# Mutating a minibinder against a pentapeptide repeat protein

A site built from loops poses a mixed chemical problem: a binder must cover exposed leucine, isoleucine and phenylalanine side chains while accommodating the charges and backbone groups between them. The target here was a pentapeptide repeat-containing protein from Alphaproteobacteria, possibly one domain of it, and the binder was a 91-residue minibinder.

Target sequence: MHTIAKHHEEVLDLSGAFIRRTNLDGANLAKANLTGADCTNVSFRGANFSGAILDGTILRGADLSDAIGLDKAQLSKAIIDKSTVLPNYLR

Starting binder: MSKKRSEEEIKRIEKRFREFLKKNAGFLESKEGIREFIKRSREFLKEFLDDEEVREEYDEFVDFLEKHPVMSANQKVELIKRFNRLMKAVQ

Predicted structure:
């Protein structure tokens, strides 16, 4: 093993990203930085949010049904409203 | 070469990037469309490609597109990440 080919396990930086109306069902967003991202009307059904940073993330109209690893502390920092669909364990 | 832009210029650049993606995202749905998307993106970024950081990021973005002509949900997340990095490099 001669090459020092390394670490591809970097944090997924989506801060400020414009994502709107995309289907990301089942996506792995574990530990992703979604600070300030615009996720309006995105489908995240079954997506993994374990350790994801949601500070200021816009989730209006987003579908978080069956999302994995999401907790109330994360959501308290996000921008949600009545149109945001939460997983049953956070209702 | 300075990239210290005013807040107004940054907002204008961000709007242009979002409009480009919105207008051209349909090309990303087929293998044939990827080539057209790359062509259009190069023209869109022409004025910024003198900057080495922007050029390096763009080369990586194109390489990603050429390797993934049909994208899973996780590859869509990676595309969004790379497009966002490109936008920030221009700023």
């Amino acid at each position: 093993m001669h090459t020092i080919a390394k670490h591809h396990e970097e944090v997924l930086d989506l801060s400020g990203a414009f994502i709107r109306r995309t289907n990301l069902d089942g996506a792995n967003l574990a530990k992703a930085n979604l600070t300030g991202a615009d996720c309006t009307n995105v489908s995240f059904r079954g997506a993994n949010f374990s350790g994801a940073i949601l500070d200021g993330t816009i989730l209006r109209g987003a579908d978080l049904s069956d999302a994995i690893g999401l907790d109330k502390a994360q959501l308290s920092k996000a921008i949600i409203d009545k149109s945001t669909v939460l997983p049953n364990y956070l209702r | 070469m300075s990239k210290k832009r005013s807040e107004e210029e940054i907002k204008r650049i961000e709007k242009r990037f979002r409009e480009f993606l919105k207008k051209n995202a349909g090309f990303l749905e087929s293998k044939e469309g990827i080539r057209e998307f790359i062509k259009r993106s190069r023209e869109f970024l022409k004025e910024f490609l003198d900057d080495e950081e922007v050029r390096e990021e763009y080369d990586e973005f194109v390489d990603f597109l050429e390797k993934h002509p049909v994208m899973s949900a996780n590859q869509k997340v990676e595309l969004i990440k790379r497009f966002n990095r490109l936008m920030k490099a221009v700023q």

All structures and binding outcomes were computational predictions, and none was measured.

In the starting model, binder helix 4 laid A73, K76, V77, I80 and K81 against a nonpolar patch formed by target L12, I19, L24, A27 and L29. Binder N74 and N84 hydrogen-bonded to the backbone of target N28 and S15, respectively, and binder R18 in helix 1 rested on target F18. Each round mutated the best design so far, the incumbent, and was judged against it. Mutated positions always refer to the binder.

## Round 1

Carrying V to F at position 77, the binder was predicted to attach far less firmly. The helix 4 valine had nestled among target L12, L24 and L29, whereas the variant had no reliable pose. The ring was probably too bulky.

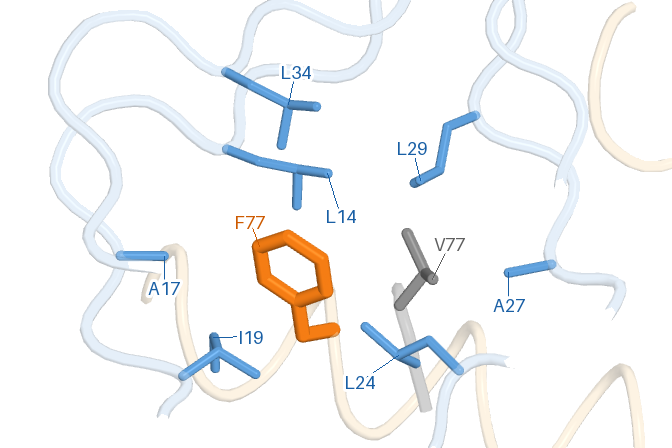
V to F at position 77 near target L24 and L29, with the old side chain gray, the new one orange and target residues blue. Dashes in these pictures mark polar contacts in a single prediction; a bond that most other predictions lack is treated as absent in the text.

## Round 2

K to L at position 88 was predicted to be highly detrimental to binding. This helix 4 lysine had only grazed target D13 and S15, yet no dependable complex emerged without it. A positive charge may suit that polar edge.

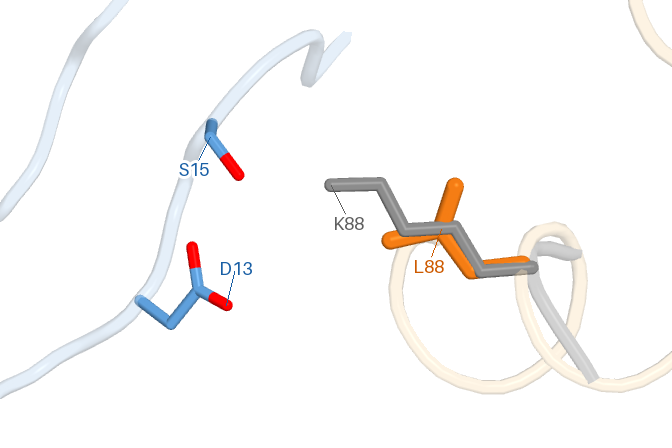
K to L at position 88 near target D13 and S15, with the variant overlaid on the earlier pose.

## Round 3

For E to D at position 78, the computed verdict was destabilizing for binding. The pose became uncertain although the helix 4 glutamate had made no lasting target contact, so contacts did not explain the result.

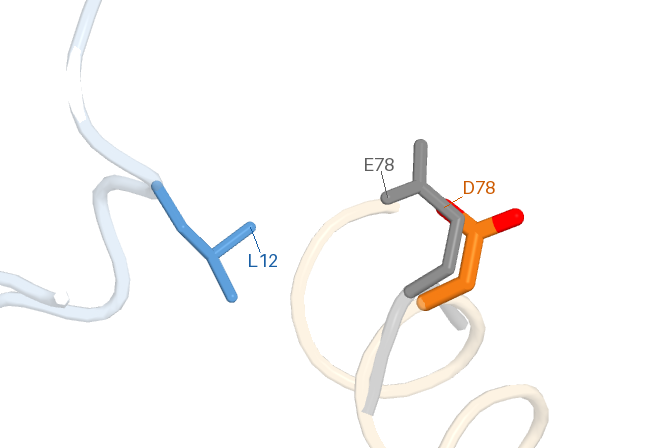
E to D at position 78, with target L12.

## Round 4

The predicted affinity conferred by A to E at position 25 exceeded that of the incumbent, and the mutation was kept. Neither residue at this loop position touched the target consistently, leaving the gain unexplained.

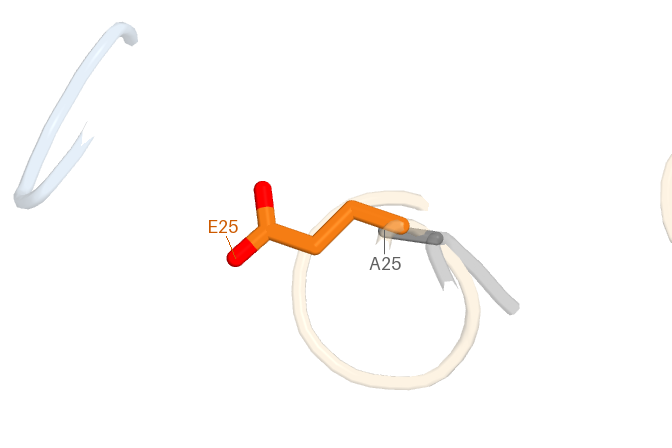
A to E at position 25, with no target residue near enough to draw.

## Round 5

The binder was altered by K to N at position 76, V to L at 77 and N to D at 84, and its modelled grip loosened greatly. No trustworthy pose remained. The original residues had covered the target leucines and bonded to the target S15 backbone, and blame could not be apportioned.

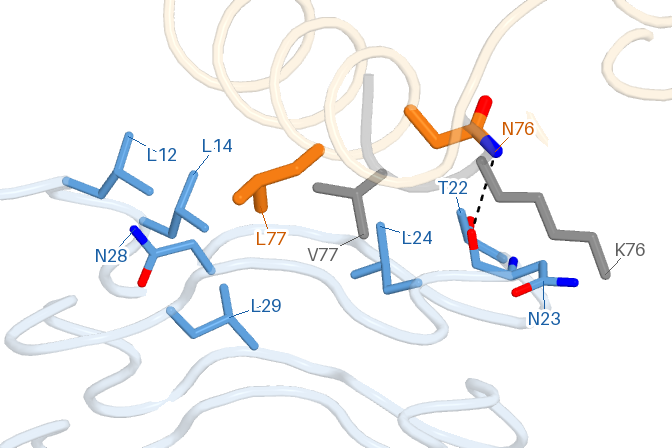
K to N at position 76 and V to L at 77, near target L12, L24 and L29.

## Round 6

Carrying A to L at position 73 and V to I at 77, the binder was expected to hold much less firmly. Both original residues had touched target L24, and the variant could not be placed with confidence. The added bulk may have crowded that patch.

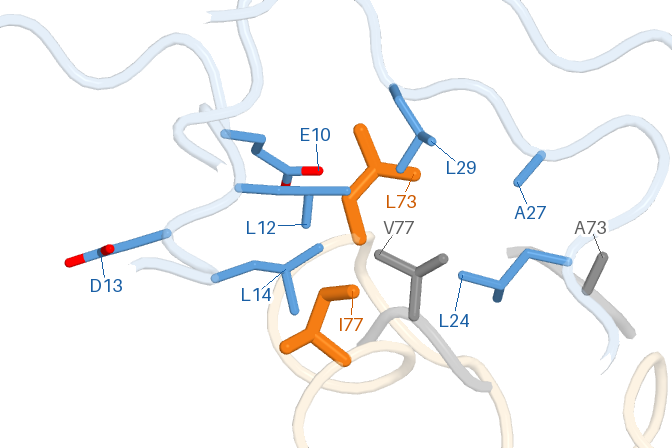
A to L at position 73 and V to I at 77, near target L24, A27 and L29.

## Round 7

V to A at position 77 with I to T at 80 was predicted to be severely detrimental. The isoleucine had lain against target L14 and I19, one helical turn from the valine. Shrinking both plausibly removed too much nonpolar surface, and no convincing pose was found.

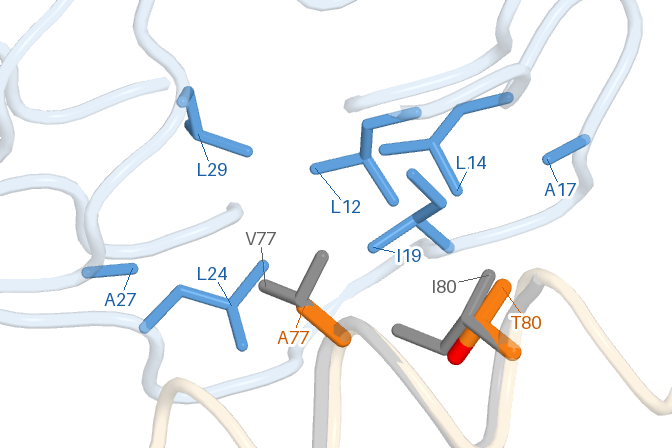
V to A at position 77 and I to T at 80, overlaid on the earlier pose near target L14, I19 and L24.

## Round 8

For K to M at position 76, the prediction was strongly destabilizing, with no settled pose. The lysine had leaned on target L24. Methionine offers a similar nonpolar stem, which suggested that the charged tip also mattered.

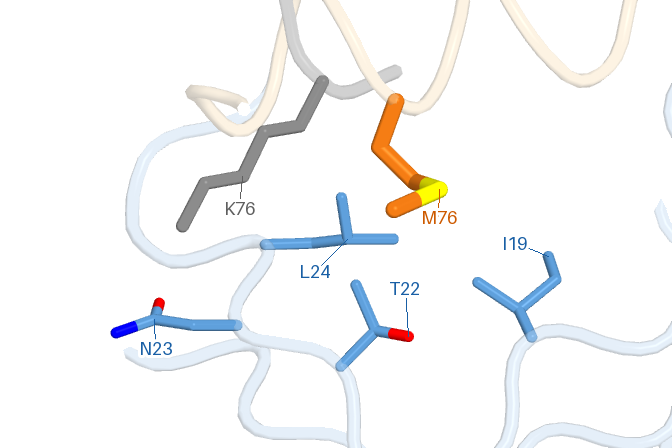
K to M at position 76, near target N23 and L24.

## Round 9

With I to F at position 80, computed affinity surpassed that of the incumbent, and the mutation was carried forward. Packing moved from target L14 and I19 to target I19 and T22. The broad ring probably covered this surface better.

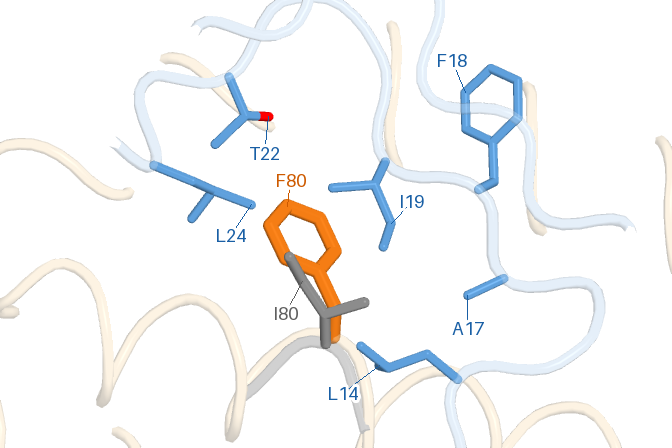
I to F at position 80, near target L14, I19 and T22.

## Round 10

The binder was altered by F to T at position 80, and its predicted grip weakened sharply. The ring's contact with target I19 and T22 gave way to an uncertain pose. Threonine was presumably too small and polar to replace it.

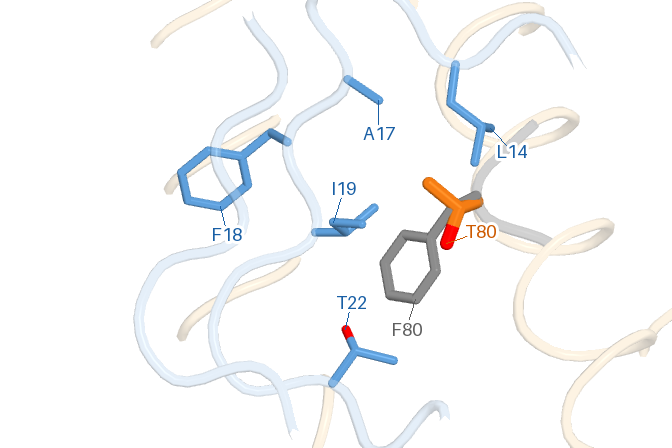
F to T at position 80, near target I19 and T22.

## Round 11

Carrying A to L at position 73, the binder was predicted to attach far more weakly, without a credible pose. The alanine had sat against target L24 and A27, apparently with little room to spare. This part of round 6 was therefore harmful on its own.

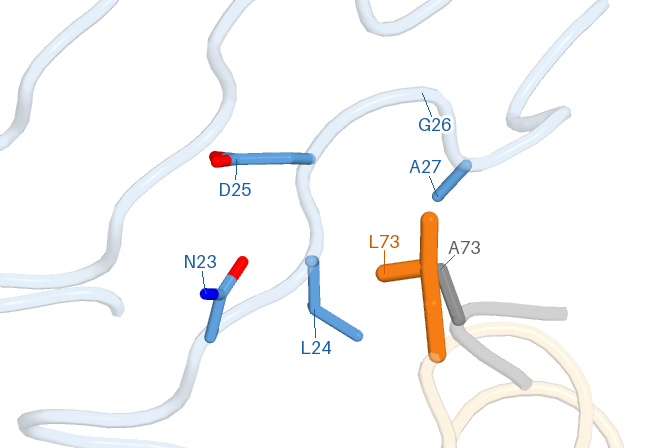
A to L at position 73, near target L24 and A27.

## Round 12

Together, E to D at position 25, A to I at 73 and K to L at 81 were predicted to be very detrimental. Binder D25 formed a salt bridge with target R21, I73 added contact with target N23, and L81 spread from target L12 onto D13 and L14. However, binder K76 and V77 both left target L24, suggesting that the new contacts came at the expense of central packing.

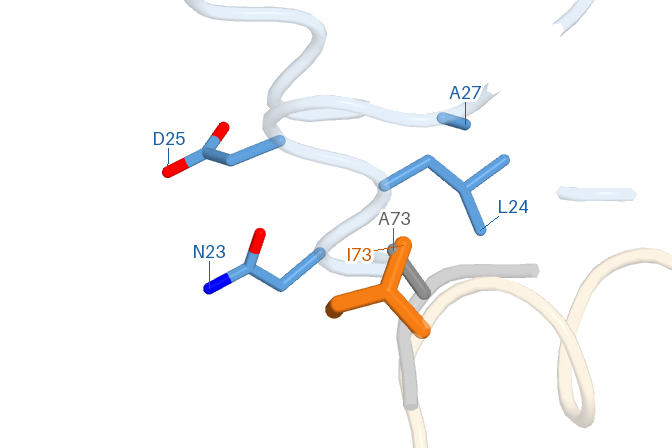
A to I at position 73, near target N23, L24 and A27.

## Round 13

For K to E at position 22 with R to K at 85, the computed verdict was stabilizing, and both were retained. Position 22 in helix 1 traded packing on target F18 for a salt bridge with target R21, and binder K88 gained a hydrogen bond to the target S15 backbone. Position 85 made no persistent contact before or after. Charge pairing was a plausible cause, though neither mutation was tested alone.

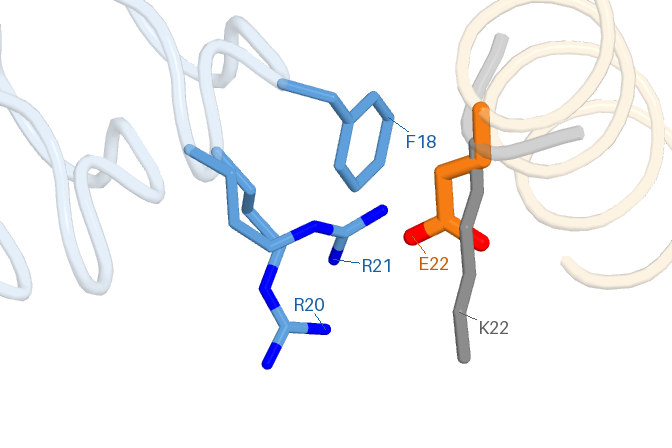
K to E at position 22, near target F18, R20 and R21.

## Round 14

The predicted affinity conferred by N to Q at position 74, V to A at 77 and K to E at 88 trailed far behind the incumbent's. Binder Q74 kept the bond to the target N28 backbone, but A77 scarcely reached the target leucines. Binder E88 gave up hydrogen bonds to target S15 and put a negative charge beside target D13. Lost packing and repulsion may both have contributed.

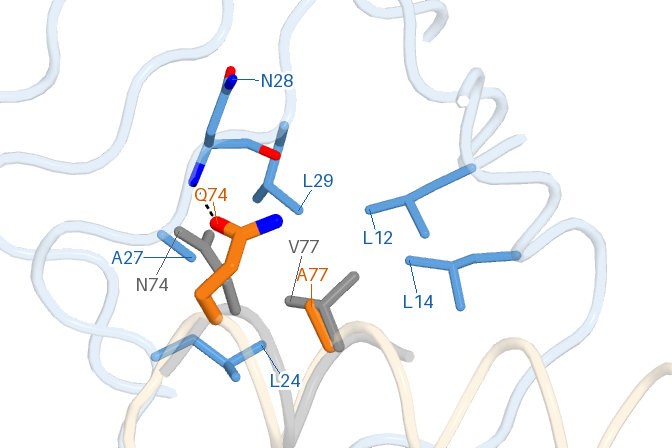
N to Q at position 74 and V to A at 77, near target L24, N28 and L29.

## Round 15

The binder was altered by R to Y at position 18, V to F at 77 and M to H at 87, and its computed grip slackened greatly, leaving no reliable pose. The arginine had touched target F18, while the methionine had no regular partner. Binder F77, harmful alone in round 1, could have sufficed.

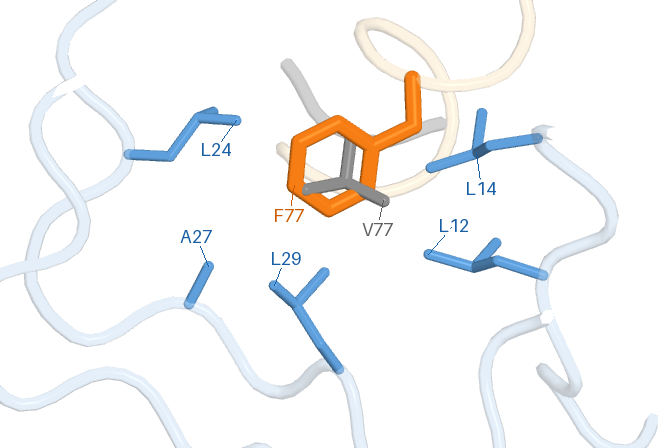
V to F at position 77, near target L12, L24 and L29.

## Round 16

Carrying E to D at position 25, F to I at 80 and K to Y at 81, the binder was expected to attach about as firmly as the incumbent, which stayed. Binder I80 touched target I19 and L24 rather than I19 and T22, and Y81 kept the contact with target L12. New salt bridges, from binder D25 to target R21 and binder K88 to target D13, perhaps offset the missing ring.

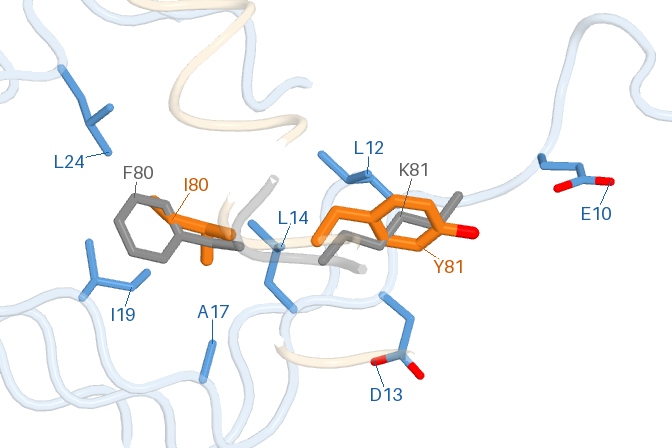
F to I at position 80 and K to Y at 81, near target L12, I19 and L24.

## Round 17

R to K at position 18, N to D at 74 and L to A at 79 were jointly predicted to be beneficial, and all were kept. Binder K18 left target F18 and lay near the like-charged target R20, D74 preserved the bond to the target N28 backbone, and position 79 remained without steady contact. Binder K88 lost its bond to the target S15 backbone, but binder E25 now packed against target F18 and R20 and paired with the arginine's charge. That rearrangement may have driven the gain.

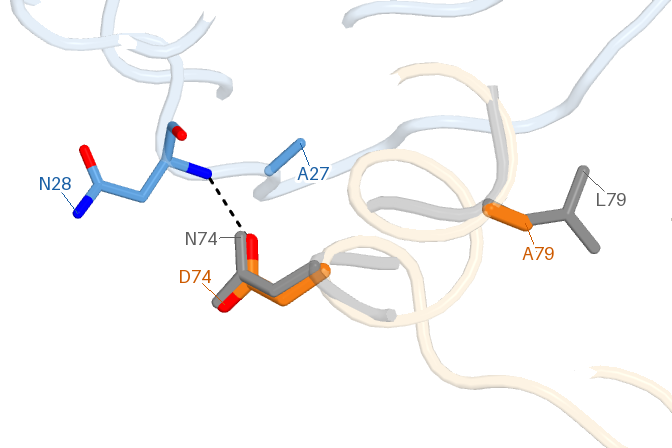
N to D at position 74 and L to A at 79, with target A27 and N28.

## Round 18

For E to R at position 29, the prediction was destabilizing. The loop glutamate had packed against target T22 and hydrogen-bonded to the target N23 backbone, whereas arginine merely brushed target R21. Binder K18 and K88 regained their earlier contacts, but binder E25 lost target F18 and R20. A positive charge probably suited this basic stretch poorly.

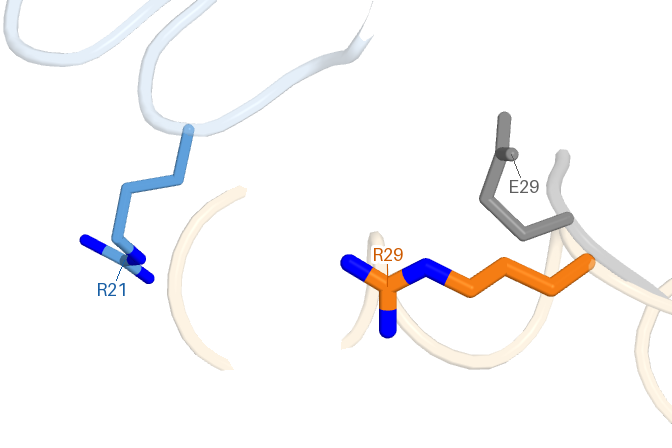
E to R at position 29 near target R21, with the old binder overlaid on the new pose.

## Round 19

With K to Q at position 76 and F to L at 80, predicted affinity fell far short of the incumbent's. Glutamine gave up the lysine's hydrogen bond to the target N23 backbone and its packing on target L24, while leucine kept target I19 but not T22. Binder E25 again lost target F18 and R20. The two mutations' effects could not be separated.

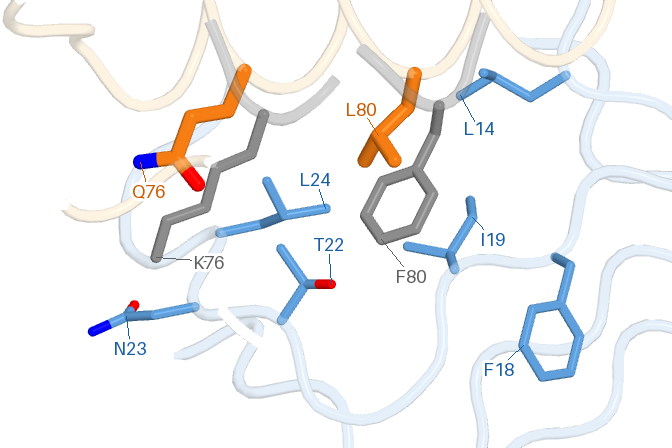
K to Q at position 76 and F to L at 80, near target I19, T22, N23 and L24.

## The resulting design

The best design came from round 17 and differed from the start by K18, E22, E25, D74, A79, F80 and K85. It was predicted to bind far better than the starting design, with a confidently modelled interface.

Final binder: MSKKRSEEEIKRIEKRFKEFLEKNEGFLESKEGIREFIKRSREFLKEFLDDEEVREEYDEFVDFLEKHPVMSADQKVEAFKRFNKLMKAVQ

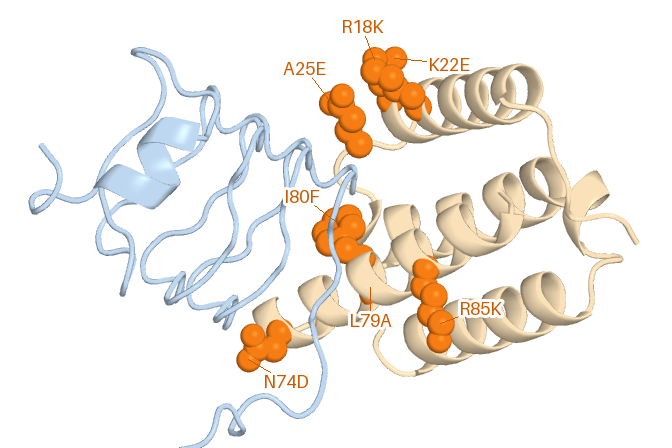
The whole final complex, with the target pale blue, the binder pale orange and side chains that differ from the start as orange spheres.

The predictions favored a closely fitted nonpolar face on binder helix 4: small A73 against target L24 and A27, V77 among target L12, L24 and L29, and aromatic F80 over target I19 and T22. Around it, they favored lysine at binder 76 for target N23 and L24, and at 88 for target D13 and S15. Binder D74 and N84 bonded to the target backbone, while K81 covered target L12 and paired with E10, although none of these three was tested alone.

Toward target F18 to N23, the predictions favored acidic residues at binder positions 22, 25 and 29, with E25 pairing with target R20 and R21. They disfavored added bulk at 73 or 77, a small polar residue at 80, removal of the positive charge at 76 or 88, and arginine at 29.